Editing a minibinder against a Microbacter thioredoxin

The surface this binder covers is a patch of loops, helix and a little strand on the thiol-disulfide isomerase/thioredoxin of Microbacter margulisiae. It brings together distant stretches of the chain and mixes prolines and aromatic rings with polar and charged side chains.

The target sequence is: MSLKIRYALFIVLSLLWMGSISLHAEQAKMPPFRITQTNGHVFNAKDLPGGKPTILIYFSPDCGECLEFMDSFFPKIHHFDTANIVMINAMSMQEMIAFADRYNVKQYSNVVVGTEAPRLTIWNYLQISALPYLALYDKDGNEVCSYQQSIPLDDVITLLKRLK

The starting design, a helical minibinder of 73 residues, is: QRYERLFQFMEQVLEQYKKNPDAYEKLLEIYERFEEANESADGDSDEELEELEEELFELIYELEYEEEESKRR

The two are predicted to dock like this:
Amino acid sequence: MSLKIRYALFIVLSLLWMGSISLHAEQAKMPPFRITQTNGHVFNAKDLPGGKPTILIYFSPDCGECLEFMDSFFPKIHHFDTANIVMINAMSMQEMIAFADRYNVKQYSNVVVGTEAPRLTIWNYLQISALPYLALYDKDGNEVCSYQQSIPLDDVITLLKRLK
Amino acid sequence: QRYERLFQFMEQVLEQYKKNPDAYEKLLEIYERFEEANESADGDSDEELEELEEELFELIYELEYEEEESKRR
Repeated sequence: MSLKIRYALFIVLSLLWMGSISLHAEQAKMPPFRITQTNGHVFNAKDLPGGKPTILIYFSPDCGECLEFMDSFFPKIHHFDTANIVMINAMSMQEMIAFADRYNVKQYSNVVVGTEAPRLTIWNYLQISALPYLALYDKDGNEVCSYQQSIPLDDVITLLKRLK
Repeated sequence: QRYERLFQFMEQVLEQYKKNPDAYEKLLEIYERFEEANESADGDSDEELEELEEELFELIYELEYEEEESKRR
């Protein structure tokens, strides 16, 4: 066995490993979130109806870009009728209630709004660095896509339609 | 690694609780079980890794509750 063959094999394996790192971008599971709804009741990830995709949105009621996104999201919300919609924030109960009233979120049976305040557990787990944040999870809880700040809502709708 | 984000998160949580020996020990045990399961996994241990993730978050939420109660006292 020549030294050149051993060296070439080592180089090939190293290149595959580096490429695999890029291709092995984490397949994230939906975190086991725990949020408090506007009525004070705790809602856990396991309380979601099973066997459905989930749209997780992290936002802040005092974030202008978040409200701009919500103004574009709610007119298109019918595209998400087959999904759970979870809206997580870390603001006060009072600010969250004002948000829920602004968008009349109670009319949507598939929408859950809740705060994780006073902690940022889900924020930190998702490694959020800009708001709004959106992730799409399939029926098994596997992340299909995620976006921060600039959310291409029509692309999300297209991806959701492809899920079975 | 398939669970790189979760491992990074667990390391942050361990650092957060490094001055609480009881919490740190419990968190480290979960981290080590995760590491062991992930090293031997080729898909058969996905259920175990999911159960460990649930256990991790339950512990974190318990620790957060205890901290909030101590602030009220």

All structures and binding outcomes here are computed predictions, not measurements. The binder meets the target with its first and third helices. Each design is made from the running best, initially the starting design, and its edits carry forward only if it does better.

Binder Phe57 and Tyr61, in the third helix, sit against target Pro32, Thr121 and their neighbours, while Glu68 pairs with target Arg119 and Glu54 grazes Pro32. Is binding impaired by Glu54Pro + Phe57Ser + Tyr61Glu + Glu68Ala? Yes, severely, the prediction says. No reliable bound arrangement emerges. Losing two rings could be responsible, as could putting proline inside a helix.

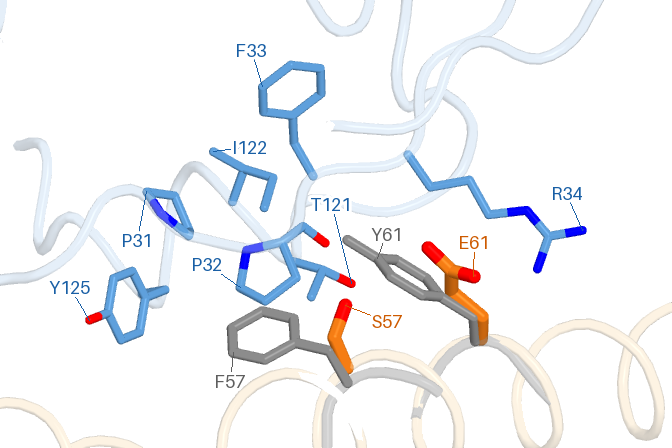
Tyr61Glu and Phe57Ser, laid onto the earlier pose near target Pro32, Arg34 and Tyr125, with old side chains gray, new ones orange and target residues blue. Throughout, dashed lines are the polar contacts of just the one model drawn; the discussion ignores those that don't recur across predictions.

Binder Lys26, in the second helix, has no lasting contact with the target. Does Lys26Arg give better affinity than the running best has? No, predicted affinity is about equal, and the edit is dropped. Arginine keeps the charge and also stays off the interface, which probably explains the tie.

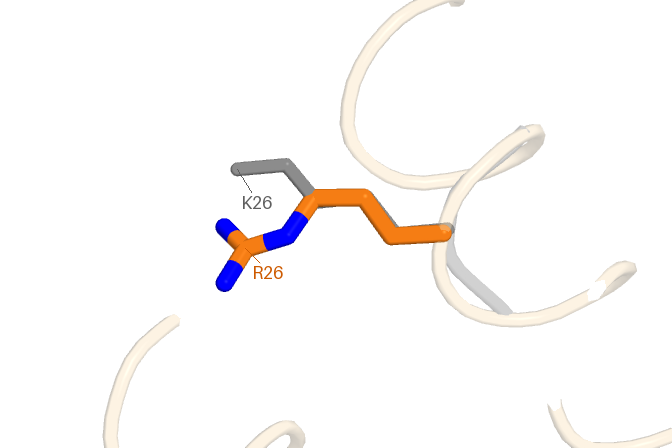
Lys26Arg, with no target residue near enough to draw.

Binder Leu6, Phe9 and Glu53 all touch target Tyr125, and Glu64 hydrogen bonds to target Thr121. Does Leu6Met + Phe9Ile + Glu53Ala + Glu64Ala reduce binding? Yes, predicted binding falls sharply. The binder finds no convincing placement, perhaps because so much changes around Tyr125 at once.

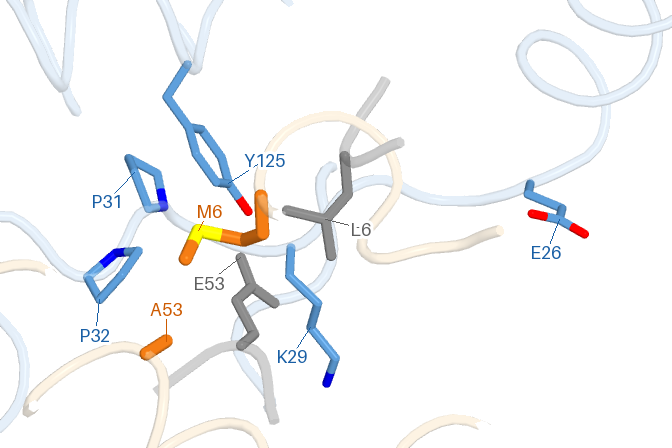
Glu53Ala and Leu6Met near target Lys29, Pro32 and Tyr125.

Binder Tyr61 hydrogen bonds to the backbone of target Pro32 and Arg34, and rests against target Phe33, Arg34 and Thr121. Which way does Tyr61Phe move binding? Downward: modelled binding deteriorates. Phenylalanine keeps the packing but loses the hydrogen bonds. Since only a hydroxyl separates the two residues, that group appears to help anchor the ring to the target backbone.

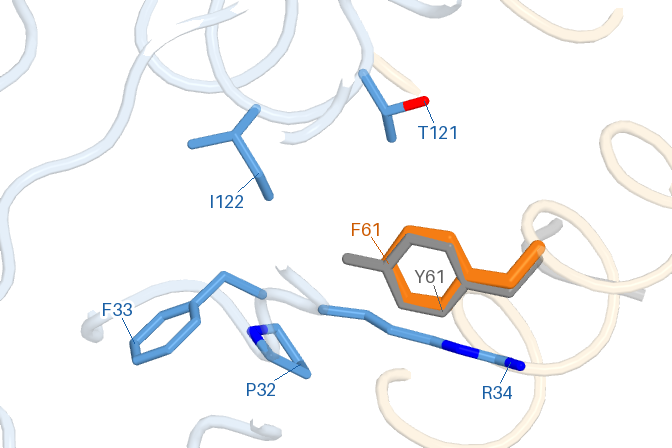
Tyr61Phe beside target Pro32, Phe33, Arg34 and Thr121.

Binder Glu68 touches target Pro118 and forms a salt bridge with target Arg119. Is binding impaired by Glu68Trp? Yes, it is predicted to be. Tryptophan makes no stable contact, and binder Tyr61 loses touch with target Phe33. An acid seems to suit this spot better than a bulky ring.

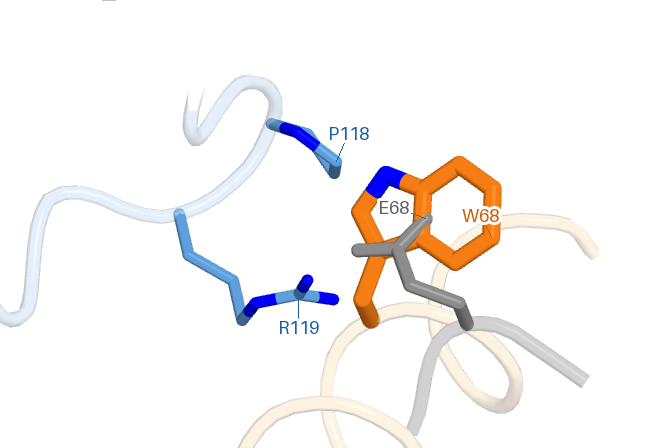
Glu68Trp with target Pro118 and Arg119.

Binder Arg5 lies against target Tyr125 and Gln127 and pairs with target Glu143. Binder Gln8 hydrogen bonds to Gln127, Glu4 skims target Glu26, and Lys71 sits near target Arg119. Does Glu4Lys + Arg5Lys + Gln8Ser + Lys71Ile improve affinity? No, computed affinity is poorer. Serine keeps the hydrogen bond, but Lys5 retains only the Gln127 contact. That loss may outweigh any relief from removing a positive charge near Arg119.

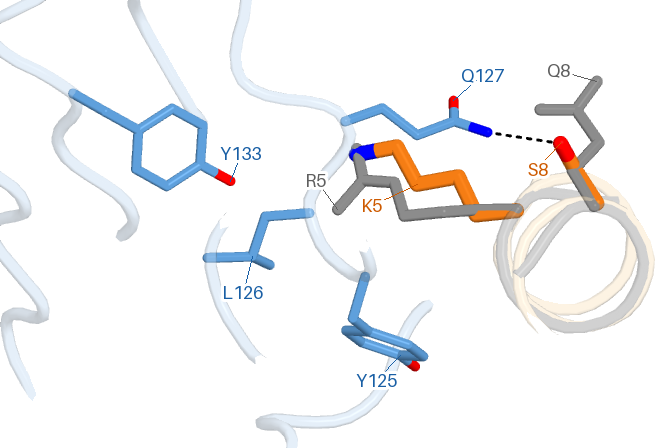
Arg5Lys and Gln8Ser near target Tyr125 and Gln127, with the old binder laid onto the new pose.

Binder Arg5 and Leu6 both lean on target Tyr125, Glu4 brushes target Glu26, and Glu50 pairs with target Lys29. Does Glu4Asn + Arg5Gly + Leu6Tyr + Glu50Ile reduce binding? Yes, greatly, in the prediction. Tyr6 and Ile50 keep the packing partners of their predecessors, but the binder shifts and the salt bridges from positions 5 and 50 vanish. Glycine may also loosen the first helix.

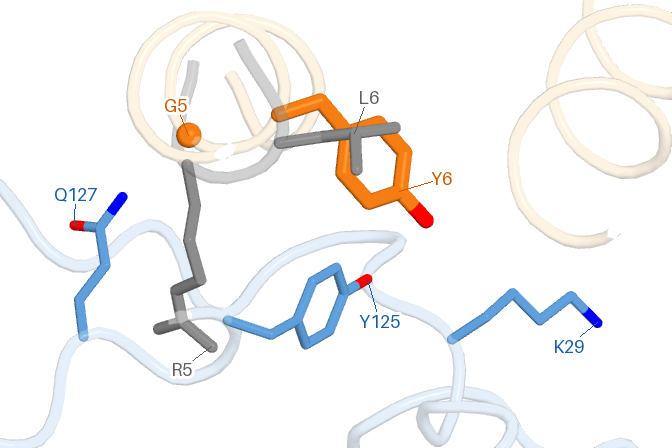
Arg5Gly and Leu6Tyr near target Lys29, Tyr125 and Gln127, with the old binder laid onto the new pose.

Binder Phe57 nestles among target Pro31, Pro32, Thr121 and Tyr125. In which direction does Phe57Gly take binding? Steeply downward, by prediction. No dependable complex forms. This lone edit suggests that filling the largely nonpolar hollow matters, although glycine's weak preference for helices could contribute.

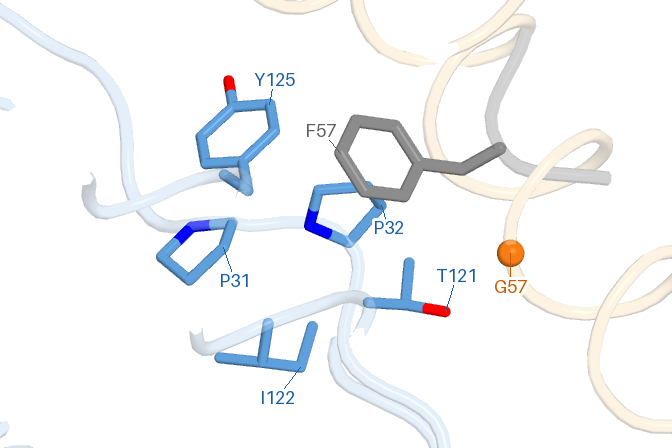
Phe57Gly among target Pro31, Pro32, Thr121 and Tyr125.

Binder Glu4 and Ile60 only graze target Glu26 and Thr121, respectively. Is binding impaired by Glu4Asn + Ile60Tyr? Yes, modelled binding suffers badly. Tyr60 presses against Thr121, while binder Glu64 loses its hydrogen bond there and binder Phe9 and Tyr61 lose some packing. The larger ring may crowd out more useful contacts.

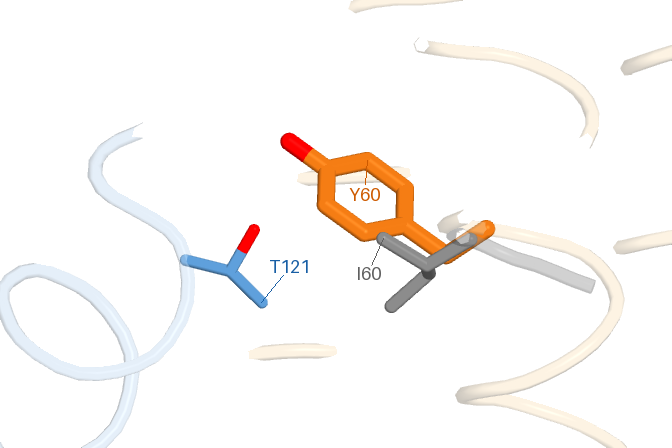
Ile60Tyr next to target Thr121.

Binder Phe9 covers target Asn124 and Tyr125, and Glu68 pairs with target Arg119. Does Phe9Asn + Glu68Asn offer better affinity than the running best? No, expected affinity is far poorer. The binder's position becomes uncertain, plausibly because asparagine replaces neither a broad nonpolar face nor a charge.

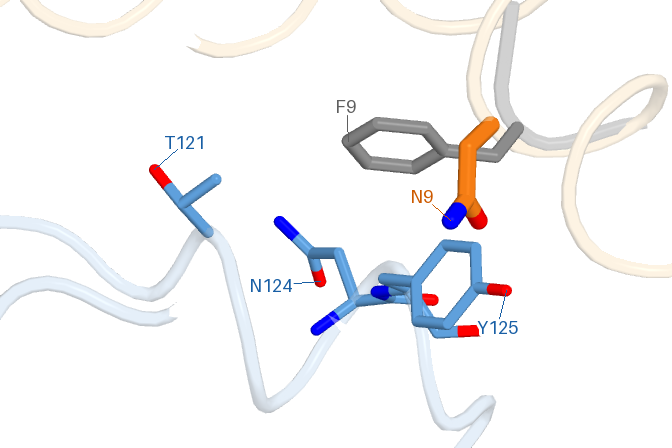
Phe9Asn, laid onto the earlier pose near target Thr121, Asn124 and Tyr125.

Binder Glu53 and Phe57 both contact target Pro32 and Tyr125, while binder Glu4 and Ile60 make only glancing contacts. Does Glu4Asn + Glu53Val + Phe57Leu + Ile60Glu reduce binding? Yes, the predicted loss is large. There is no trustworthy complex to inspect. Leucine may fill the phenylalanine's space poorly, but the other edits could share the blame.

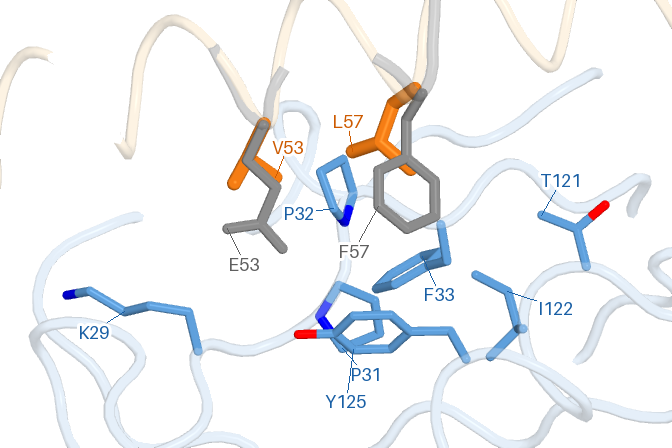
Phe57Leu and Glu53Val, laid onto the earlier pose near target Pro31, Pro32 and Tyr125.

Binder Glu64 touches target Arg119 and Thr121, and Glu67 forms a salt bridge with that arginine. Which way does binding go with Glu64Arg + Glu67Asp? Far downward, as computed. Arg64 hydrogen bonds to Thr121 and makes a backbone hydrogen bond with Arg119, but the shorter Asp67 loses the bridge. Hydrogen bonds probably cannot offset the less favorable charges around Arg119.

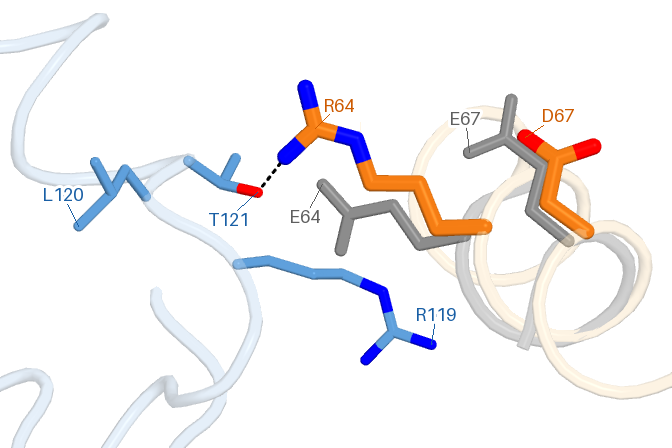
Glu64Arg and Glu67Asp beside target Arg119 and Thr121.

Binder Phe9 and Phe57 touch target Tyr125, and Tyr61 and Glu64 meet target Thr121. Is binding impaired by Phe9Tyr + Phe57Ile + Tyr61Trp + Glu64Trp? Yes, heavily, in the prediction. No credible placement appears, suggesting that large or nonpolar side chains also need to fit. The starting design remains the running best.

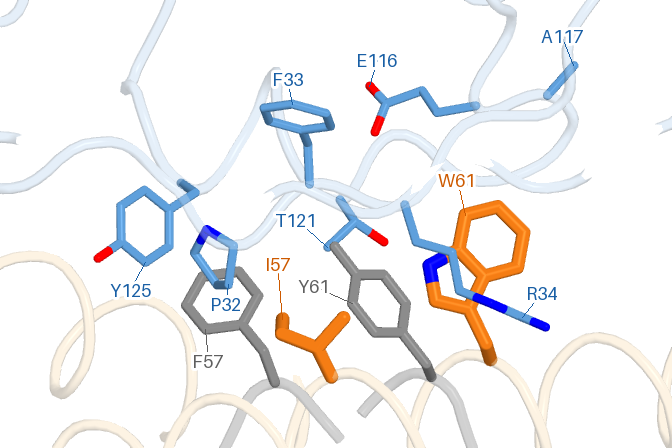
Tyr61Trp and Phe57Ile near target Pro32, Arg34, Thr121 and Tyr125.

Binder Leu6 rests on target Tyr125, while Asp46, early in the third helix, has no persistent contact. Does Leu6Gln + Asp46Pro give better affinity? Yes, predicted affinity is better, and this design becomes the running best. Gln6 keeps the packing and adds a hydrogen bond to Tyr125, and binder Glu53 moves its packing from target Pro32 to Tyr125. The new bond may help, and proline can suit the start of a helix, but the two effects cannot be separated.

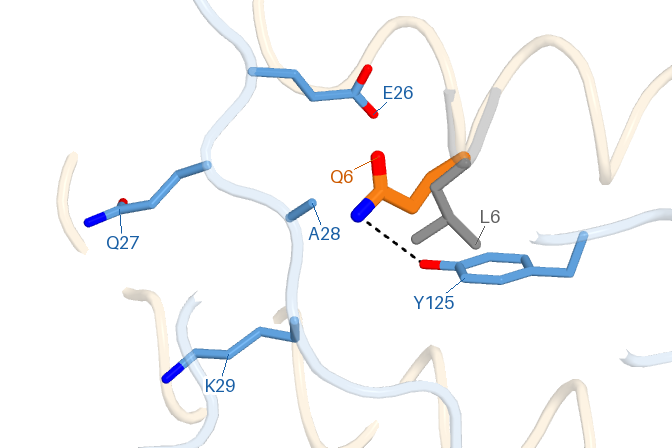
Leu6Gln near target Glu26, Lys29 and Tyr125.

Binder Glu53 and Glu64 hydrogen bond to target Tyr125 and Thr121, respectively. Binder Ile60 skims Thr121, and Lys71 lies near target Arg119. Does Glu53Met + Ile60Glu + Glu64Ala + Lys71Gln reduce binding? Yes, modelled binding drops a long way. Met53 reaches target Pro32 and Glu60 meets Thr121, but alanine cannot keep the hydrogen bond. The binder shifts and its Tyr61 loses the bond to Pro32, which may add to the cost.

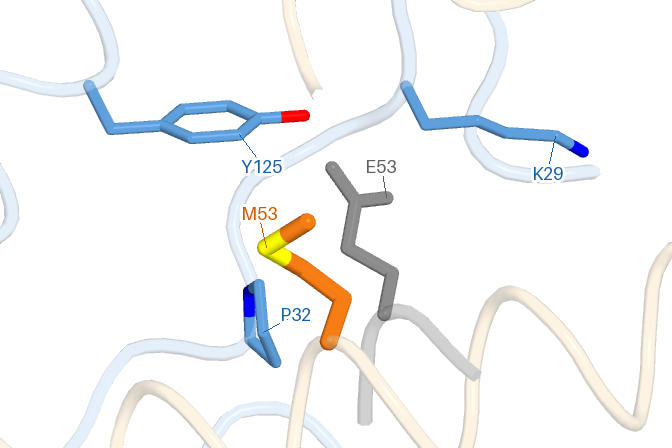
Glu53Met, one of the four edits, near target Lys29, Pro32 and Tyr125.

Binder Phe9 lies over target Asn124 and Tyr125, and Tyr3 just reaches target Gln27. Where does Tyr3His + Phe9Leu send binding? Sharply downward, by prediction. His3 brushes target Glu26, Leu9 holds only Tyr125, and the binder moves, costing its Phe57 and Tyr61 some packing. The ring at position 9 may help seat the whole interface.

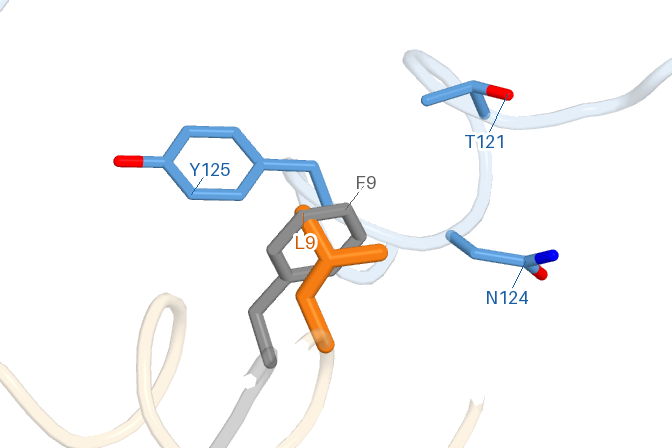
Phe9Leu beside target Thr121, Asn124 and Tyr125.

Binder Glu53 both leans on and hydrogen bonds to target Tyr125. Is binding impaired by Glu53Met alone? Not at all: it is predicted to be enhanced, and the edit joins the running best. Methionine only lightly touches target Pro32 and Tyr125, and binder Glu50 regains packing against target Lys29. These contacts explain little, though an uncharged side chain may be easier to shield from water. The earlier loss with Met53 therefore probably arose from its companion edits.

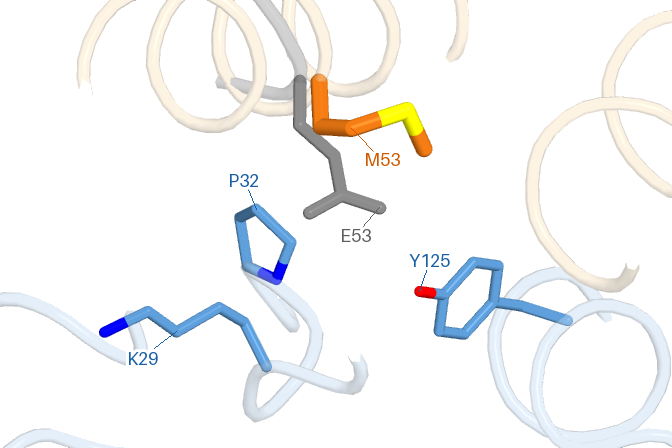
Glu53Met with target Lys29, Pro32 and Tyr125.

Binder Glu50 forms a salt bridge with target Lys29, while binder Arg2, Tyr3 and Tyr65 have no consistent partners. Does Arg2Glu + Tyr3Gln + Glu50Asn + Tyr65Asp give better affinity than the running best has? Yes, computed affinity is better, and all four edits are kept. Glu2 meets target Ala28, Gln3 meets target Glu26, and Asp65 forms a salt bridge with target Arg34. Asn50 still touches Lys29. Together these gains may outweigh the lost bridges to target Lys29 and, from binder Arg5, to target Glu143.

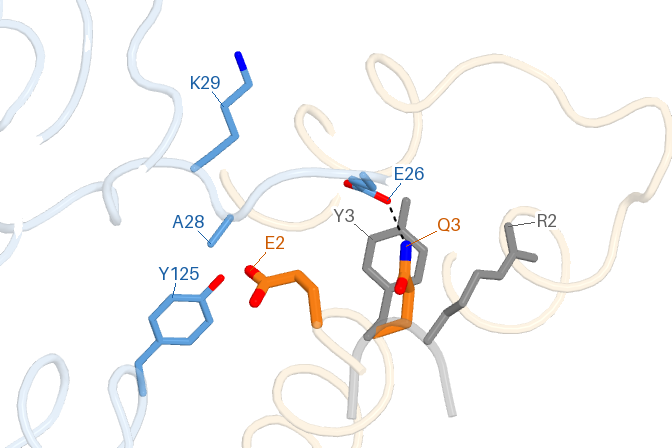
Arg2Glu and Tyr3Gln near target Glu26 and Ala28, with the old binder laid onto the new pose.

That design is the best overall and is predicted to bind far better than the start. It carries Arg2Glu + Tyr3Gln + Leu6Gln + Asp46Pro + Glu50Asn + Glu53Met + Tyr65Asp.

Its sequence is: QEQERQFQFMEQVLEQYKKNPDAYEKLLEIYERFEEANESADGDSPEELNELMEELFELIYELEDEEEESKRR

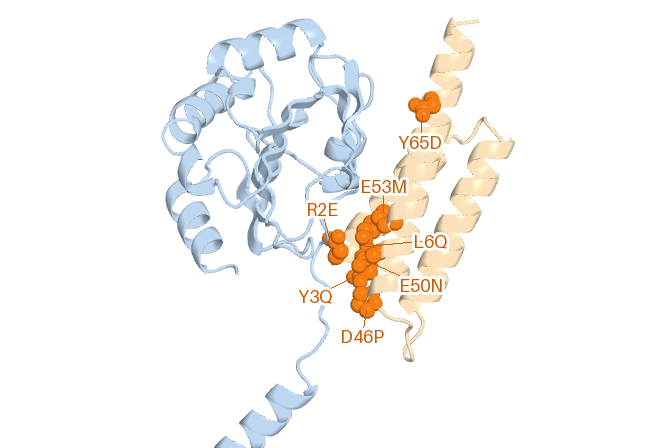
The final complex, with the target pale blue, the binder pale orange and side chains that differ from the start as orange spheres.

The predictions favor an aromatic center on the binder: Phe57 between target Pro32, Thr121 and Tyr125, and Tyr61 with its hydroxyl on the target backbone. Single edits support both, while the case for Phe9, over target Asn124 and Tyr125, rests on combined edits. Around that target tyrosine, the favored binder has a long arginine at position 5, a hydrogen-bonding glutamine at 6 and an uncharged methionine at 53.

Toward the end of the third helix, the predictions favor acids at binder positions 64, 65, 67 and 68, near target Arg34 and Arg119. They disfavor shrinking or reshaping the central rings, adding bulky rings at 60 or 68, placing a positive charge at 64, and putting glycine in the contact helices, though several of those warnings come from edits tested only in combination.